# Mutating a minibinder against a Streptomyces sigma factor

The target was a sigma-70 family RNA polymerase sigma factor from Streptomyces, possibly a single domain of it.

Target sequence: MEKRAKHFKRLIEKRIASQHVEDVWQEALVRLLQRLQTGHVIDNLDAYMATVCSNTTTDMLRHLGRRAQSLTGEAVEAELDRTGFVVNFDHNPEFERIQKILRAELTAYQHKVYILKHHYGLDSRSIADLVGAAGPGAVRQALRAANRRLRVPAVFEQLSSTED

Starting binder sequence: SREILKEALKDPEGRELYDEILEAAEEYFKISEEMQDLKENDPEAAKEKVPILYREASETSREMKELYERAIEVARRNQ

All structures and effects on binding described here came from a prediction model, not from laboratory measurement.

## Candidate 1: K6->D and Q36->I

The first candidate changed two residues of the starting design, which served as the reference. K6, in binder helix 1, had formed a salt bridge with target D23. Q36, in binder helix 2, had hydrogen-bonded to the backbone of target D43 and rested against target N44.

Together, the mutations were predicted to diminish binding sharply, and the model could not place the binder with confidence. Aspartate would face target D23 with a like charge, while isoleucine has no side-chain group for hydrogen bonding. Either change could have been responsible, and both were dropped.

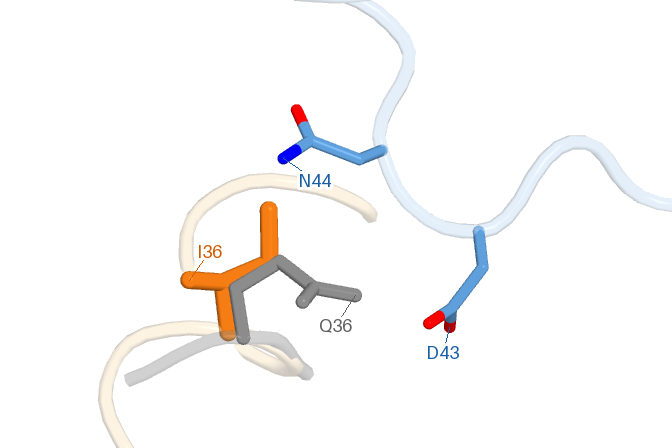
Q36->I beside target D43 and N44, with the old side chain in gray, the new one in orange and target residues in blue. The close-ups each come from a single predicted structure, whose polar contacts are dashed; a bond that most other predictions lack is treated as absent in the text.

## Candidate 2: A57->S

A57, in binder helix 3, had packed against target V41, and this candidate added a hydroxyl to it.

By the model, the serine variant was far less likely to bind. No reliable complex emerged. A polar group may have been poorly accommodated against the nonpolar valine, and serine also favors helices less than alanine does. The reference kept A57.

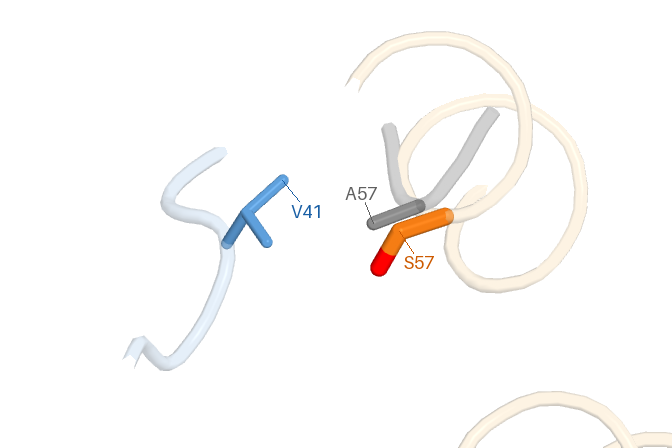
A57->S next to target V41.

## Candidate 3: K39->E and S58->T

K39, in binder helix 2, had paired with the negative charge of target D43. S58, in binder helix 3, had only grazed target V41.

Predicted binding fell steeply with this pair, and the binder's position became uncertain. Turning an attraction to target D43 into a repulsion was a plausible cause, although the branched threonine could also have contributed. Neither mutation was retained.

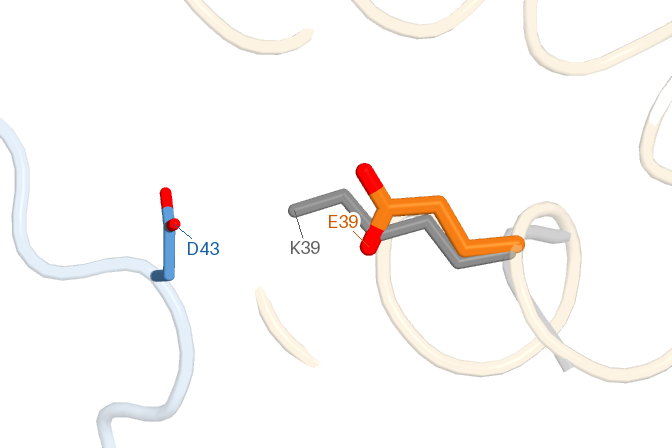
K39->E near target D43, with the variant laid onto the earlier design's pose.

## Candidate 4: E3->N

E3 lay in the loop at the binder's N-terminus and had made no consistent contact with the target.

Asparagine here was predicted to boost binding. N3 packed against target Q26 and formed hydrogen bonds to that residue's backbone and to target E27. Nearby, binder L5 traded target Q26 for L29, and binder R2 stopped packing against target E27. A neutral amide can donate hydrogen bonds, which probably suited this acidic stretch of the target better than another carboxylate. This candidate became the reference.

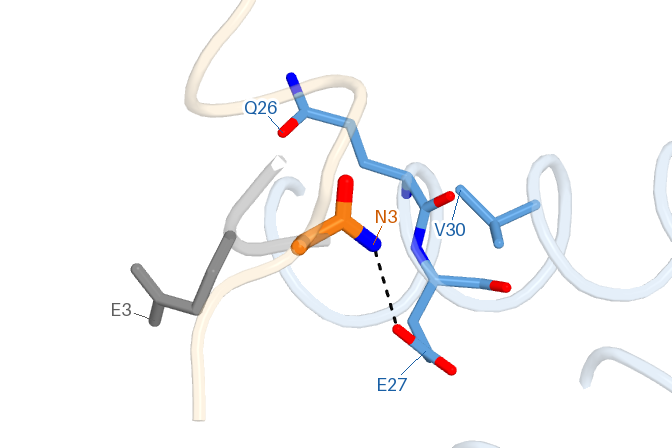
E3->N with target Q26, E27 and V30.

## Candidate 5: E33->D

E33, in binder helix 2, had formed a salt bridge with target R4. The mutation kept the charge and shortened the side chain by one carbon.

The model rated this candidate less likely to bind. D33 still paired with target R4, but binder E26 lost its own salt bridge to that arginine, while binder Y68 gained a contact with target Q37. The cost may have come from the disturbed E26 pairing more than from position 33 itself. The reference was unchanged.

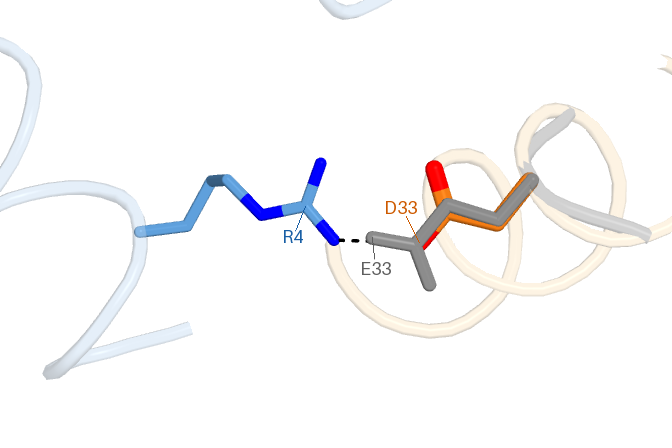
E33->D beside target R4, with the old binder laid onto the new pose.

## Candidate 6: K39->L

This time binder K39, the salt-bridge partner of target D43, was replaced alone, with an uncharged residue.

The mutation was predicted to diminish binding severely and left no trustworthy docking arrangement. Leucine introduced no charge repulsion, so simply losing the lysine appeared to be enough. Along with candidate 3, this suggested a need for positive charge at this position, and K39 stayed.

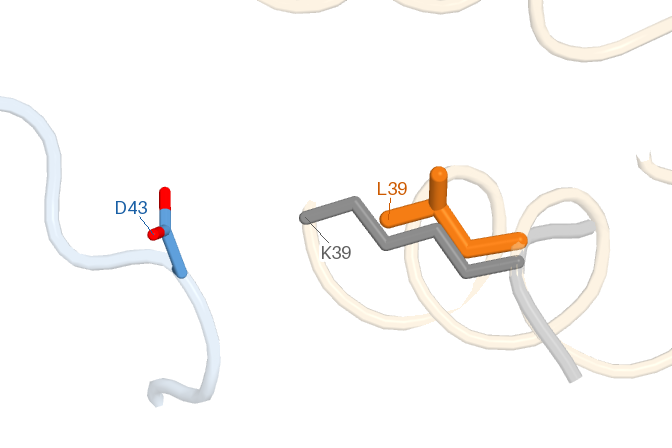
K39->L near target D43.

## Candidate 7: S32->G

S32, in binder helix 2, had hydrogen-bonded to the backbone of target D43 and L45, where a target loop led into a helix.

With glycine, the binder was much less likely to bind, according to the model, which found no convincing placement for it. Removing the side chain took away the hydroxyl that had engaged the target backbone, and glycine's flexibility may also have loosened the binder helix. The mutation was discarded.

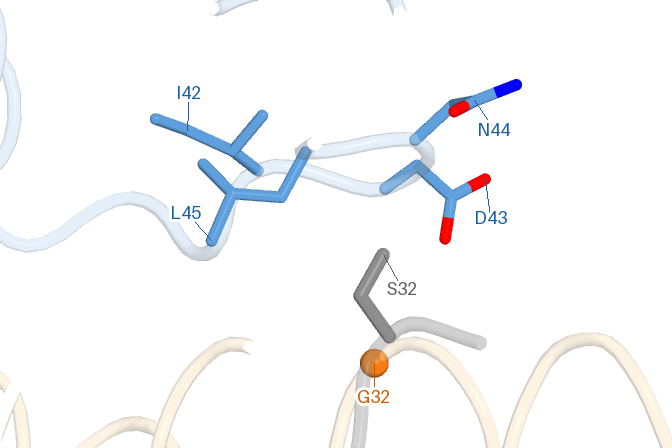
S32->G alongside target I42, D43, N44 and L45.

## Candidate 8: Q36->K

In the reference, binder Q36 had hydrogen-bonded to target D43, including its backbone, and packed against target N44. Here it became lysine.

A large drop in binding was predicted. K36 only brushed target N44, and the neighboring salt bridge between binder K39 and target D43 disappeared. Positive charge near an aspartate was therefore no guarantee of a useful contact. The glutamine amide probably supplied a hydrogen-bonding geometry that neither lysine nor the earlier isoleucine could reproduce. Q36 remained in the reference.

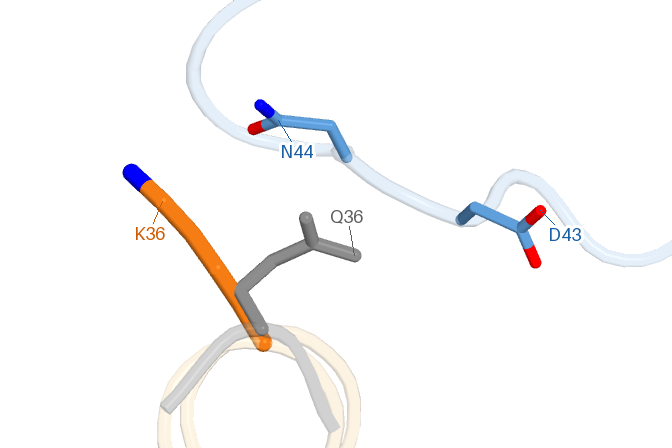
Q36->K with target D43 and N44.

## Candidate 9: Y28->F

Y28, in binder helix 2, had packed against target L36 and L45 and hydrogen-bonded to the backbone of target I42. Phenylalanine kept the ring without its hydroxyl.

This small chemical change was predicted to diminish binding greatly, with no dependable structure for the complex. Because the ring was preserved, the likeliest explanation was the missing hydrogen bond, which may have anchored the target loop beside the nonpolar contacts. Tyrosine was retained.

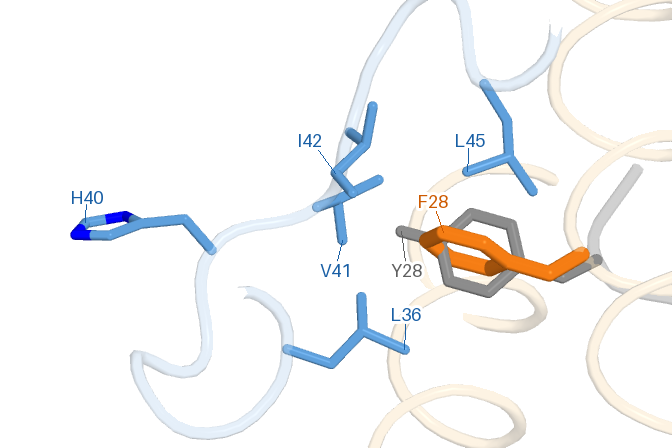
Y28->F among target L36, H40, V41, I42 and L45, with the variant laid onto the earlier design's pose.

## Candidate 10: Y54->R

Y54, in binder helix 3, had leaned against target V41. The mutation exchanged its ring for a long, positively charged side chain.

Arginine made the binder far more likely to bind, by the model. R54 kept the contact with target V41 and added a salt bridge to target D43, and binder M35 began to pack against that aspartate too. Arginine probably fitted because its hydrocarbon stem could cover the valine while its charged tip reached the carboxylate. The new reference carried E3->N and Y54->R.

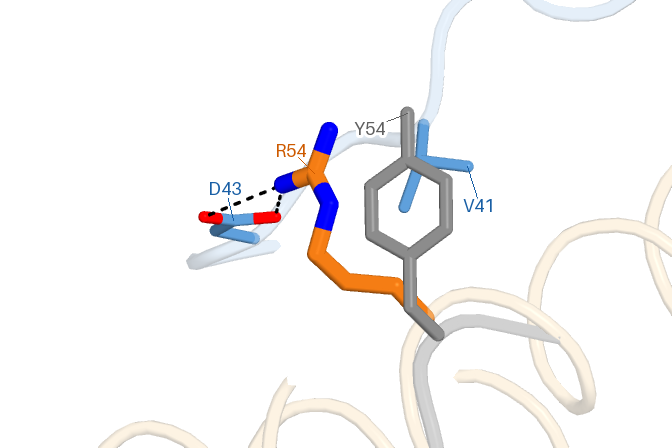
Y54->R with target V41 and D43.

## Candidate 11: A25->F and K65->V

A25, in binder helix 2, had touched only target M1. K65, in binder helix 3, had packed against target Q37.

The combination was predicted to boost binding. F25 reached target R4, A5, F8, W25, L32, L45 and M49, a largely nonpolar pocket, while V65 kept target Q37 and added L36. Binder Y18 moved from target L29 to Q26 and gained a hydrogen bond to target E22. Binder L22 and E26 lost contacts with target M1, and E26 picked up target K3.

Filling the pocket with an aromatic ring was an appealing explanation, but valine also added nonpolar contact, and neither mutation was tested alone. Both were carried into the reference.

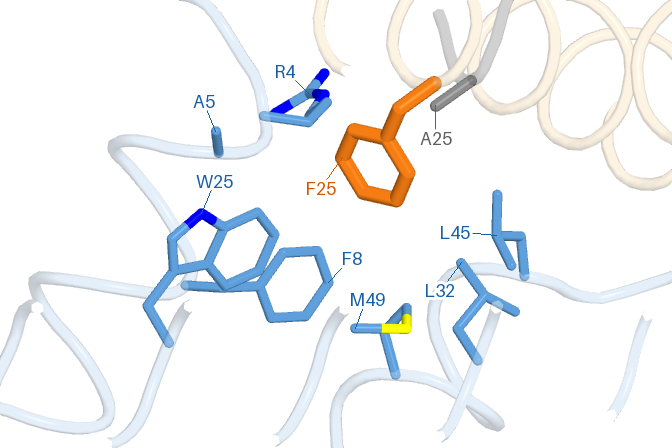
A25->F among target R4, A5, F8, W25, L32, L45 and M49.

## Candidate 12: L9->I

L9, in binder helix 1, had made only glancing contact with target Q26 and was swapped for its isomer.

Predicted binding was essentially unchanged. I9 was just as marginal a partner for target Q26, and the loss of a hydrogen bond between binder Y18 and target W25 carried no evident cost. This peripheral position seemed to accept either shape, and the reference kept leucine.

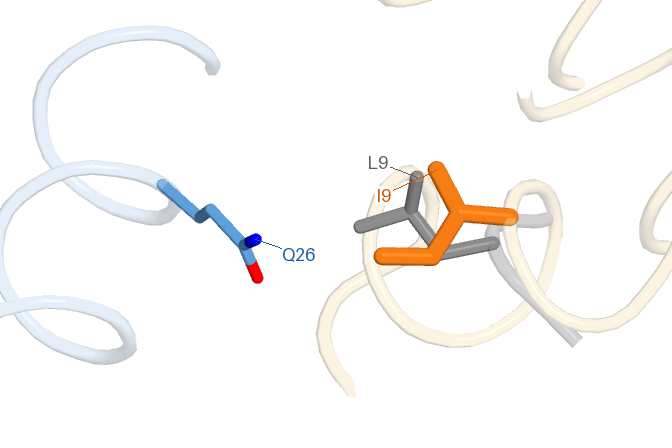
L9->I next to target Q26.

## Candidate 13: E33->D

The shorter acid was tried again, now in a reference that carried F25, R54 and V65. Binder E33 had still been paired with target R4.

The model found this candidate about as likely to bind as the reference. D33 maintained the salt bridge, and binder R54 shifted its packing from target V41 to D43. The contrast with candidate 5 suggested that the effect depended on the surrounding interface, perhaps because binder E26 no longer had a salt bridge with target R4 to lose. The mutation was not adopted.

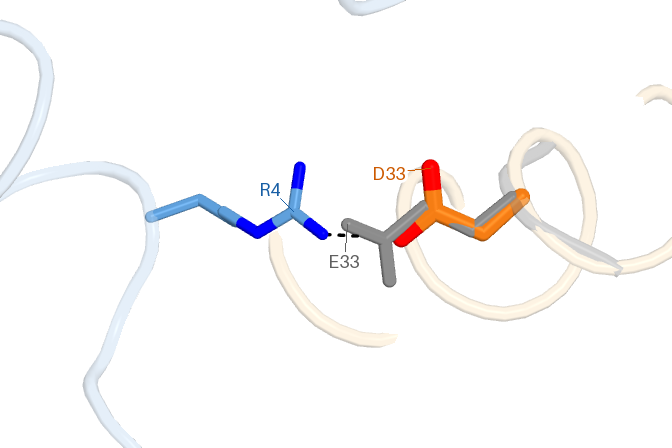
E33->D beside target R4.

## Candidate 14: E33->V

This mutation replaced binder E33, the partner of target R4, with a small nonpolar residue.

It was predicted neither to boost nor to diminish binding appreciably. V33 made no lasting target contact, so the salt bridge appeared dispensable in this reference, possibly because binder F25, E26 and F29 already packed around target R4. The reference stayed as it was.

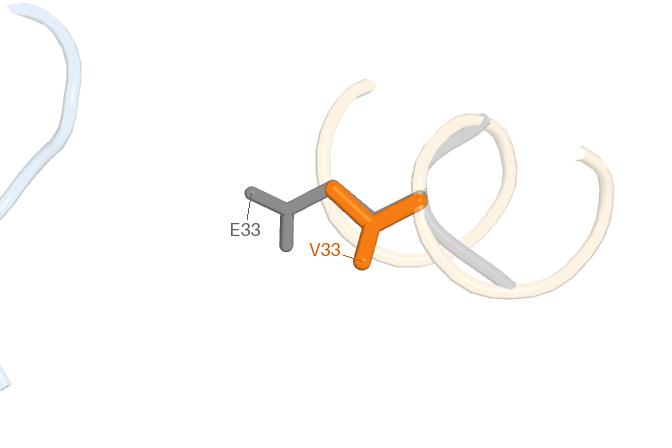
E33->V, with the old binder laid onto the new pose and no target residue close enough to be drawn.

## Candidate 15: E69->N

E69, in binder helix 3, had hydrogen-bonded to target Q37. Asparagine shortened the side chain and removed its charge.

By the model, the likelihood of binding stayed about level. N69 kept the hydrogen bond, which suggested that target Q37 could accept a neutral polar partner as readily as a charged one. E69 was left in place.

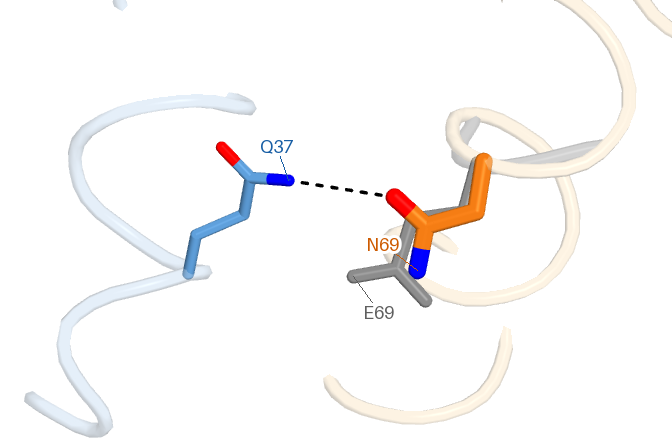
E69->N with target Q37.

## The final design and what the target wanted

The best design was candidate 11, carrying E3->N, A25->F, Y54->R and K65->V. Its complex was modelled with confidence, and it was predicted to be far more likely to bind than the starting design.

Final binder sequence: SRNILKEALKDPEGRELYDEILEAFEEYFKISEEMQDLKENDPEAAKEKVPILRREASETSREMVELYERAIEVARRNQ

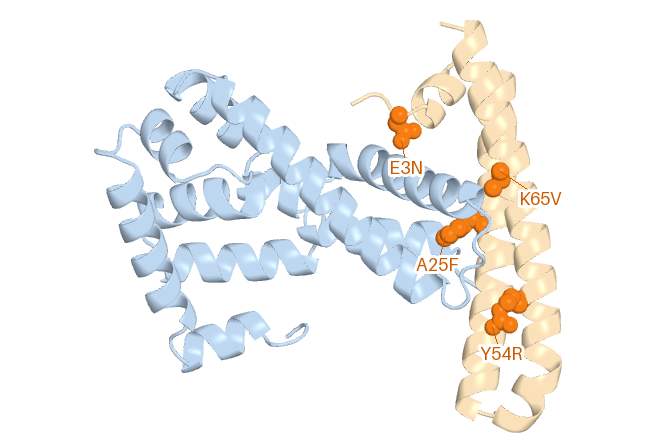
The whole final complex, with the target in pale blue, the binder in pale orange and side chains that differ from the start as orange spheres.

Above all, the predictions favored a precise fit to the target segment from V41 to L45. On the binder, that meant the hydroxyls of Y28 and S32 and the amide of Q36 for backbone hydrogen bonds, positive K39 and R54 for target D43, and a small nonpolar A57.

They also favored a neutral amide at binder position 3, facing target Q26 and E27, and the F25 and V65 pair, with the ring in the pocket around target F8 and the valine against target L36. Binder L5, I21, F29, M64 and Y68 supplied further nonpolar packing, though none was mutated. Binder positions 9, 33 and 69 tolerated the substitutions tried in the final background.

The changes to avoid, by these predictions, were removing the hydroxyl at binder position 28 or 32, replacing the amide at 36, losing the positive charge at 39 and making 57 polar. Reversing the charge of binder K6 opposite target D23 was also suspect, although it was never tested alone.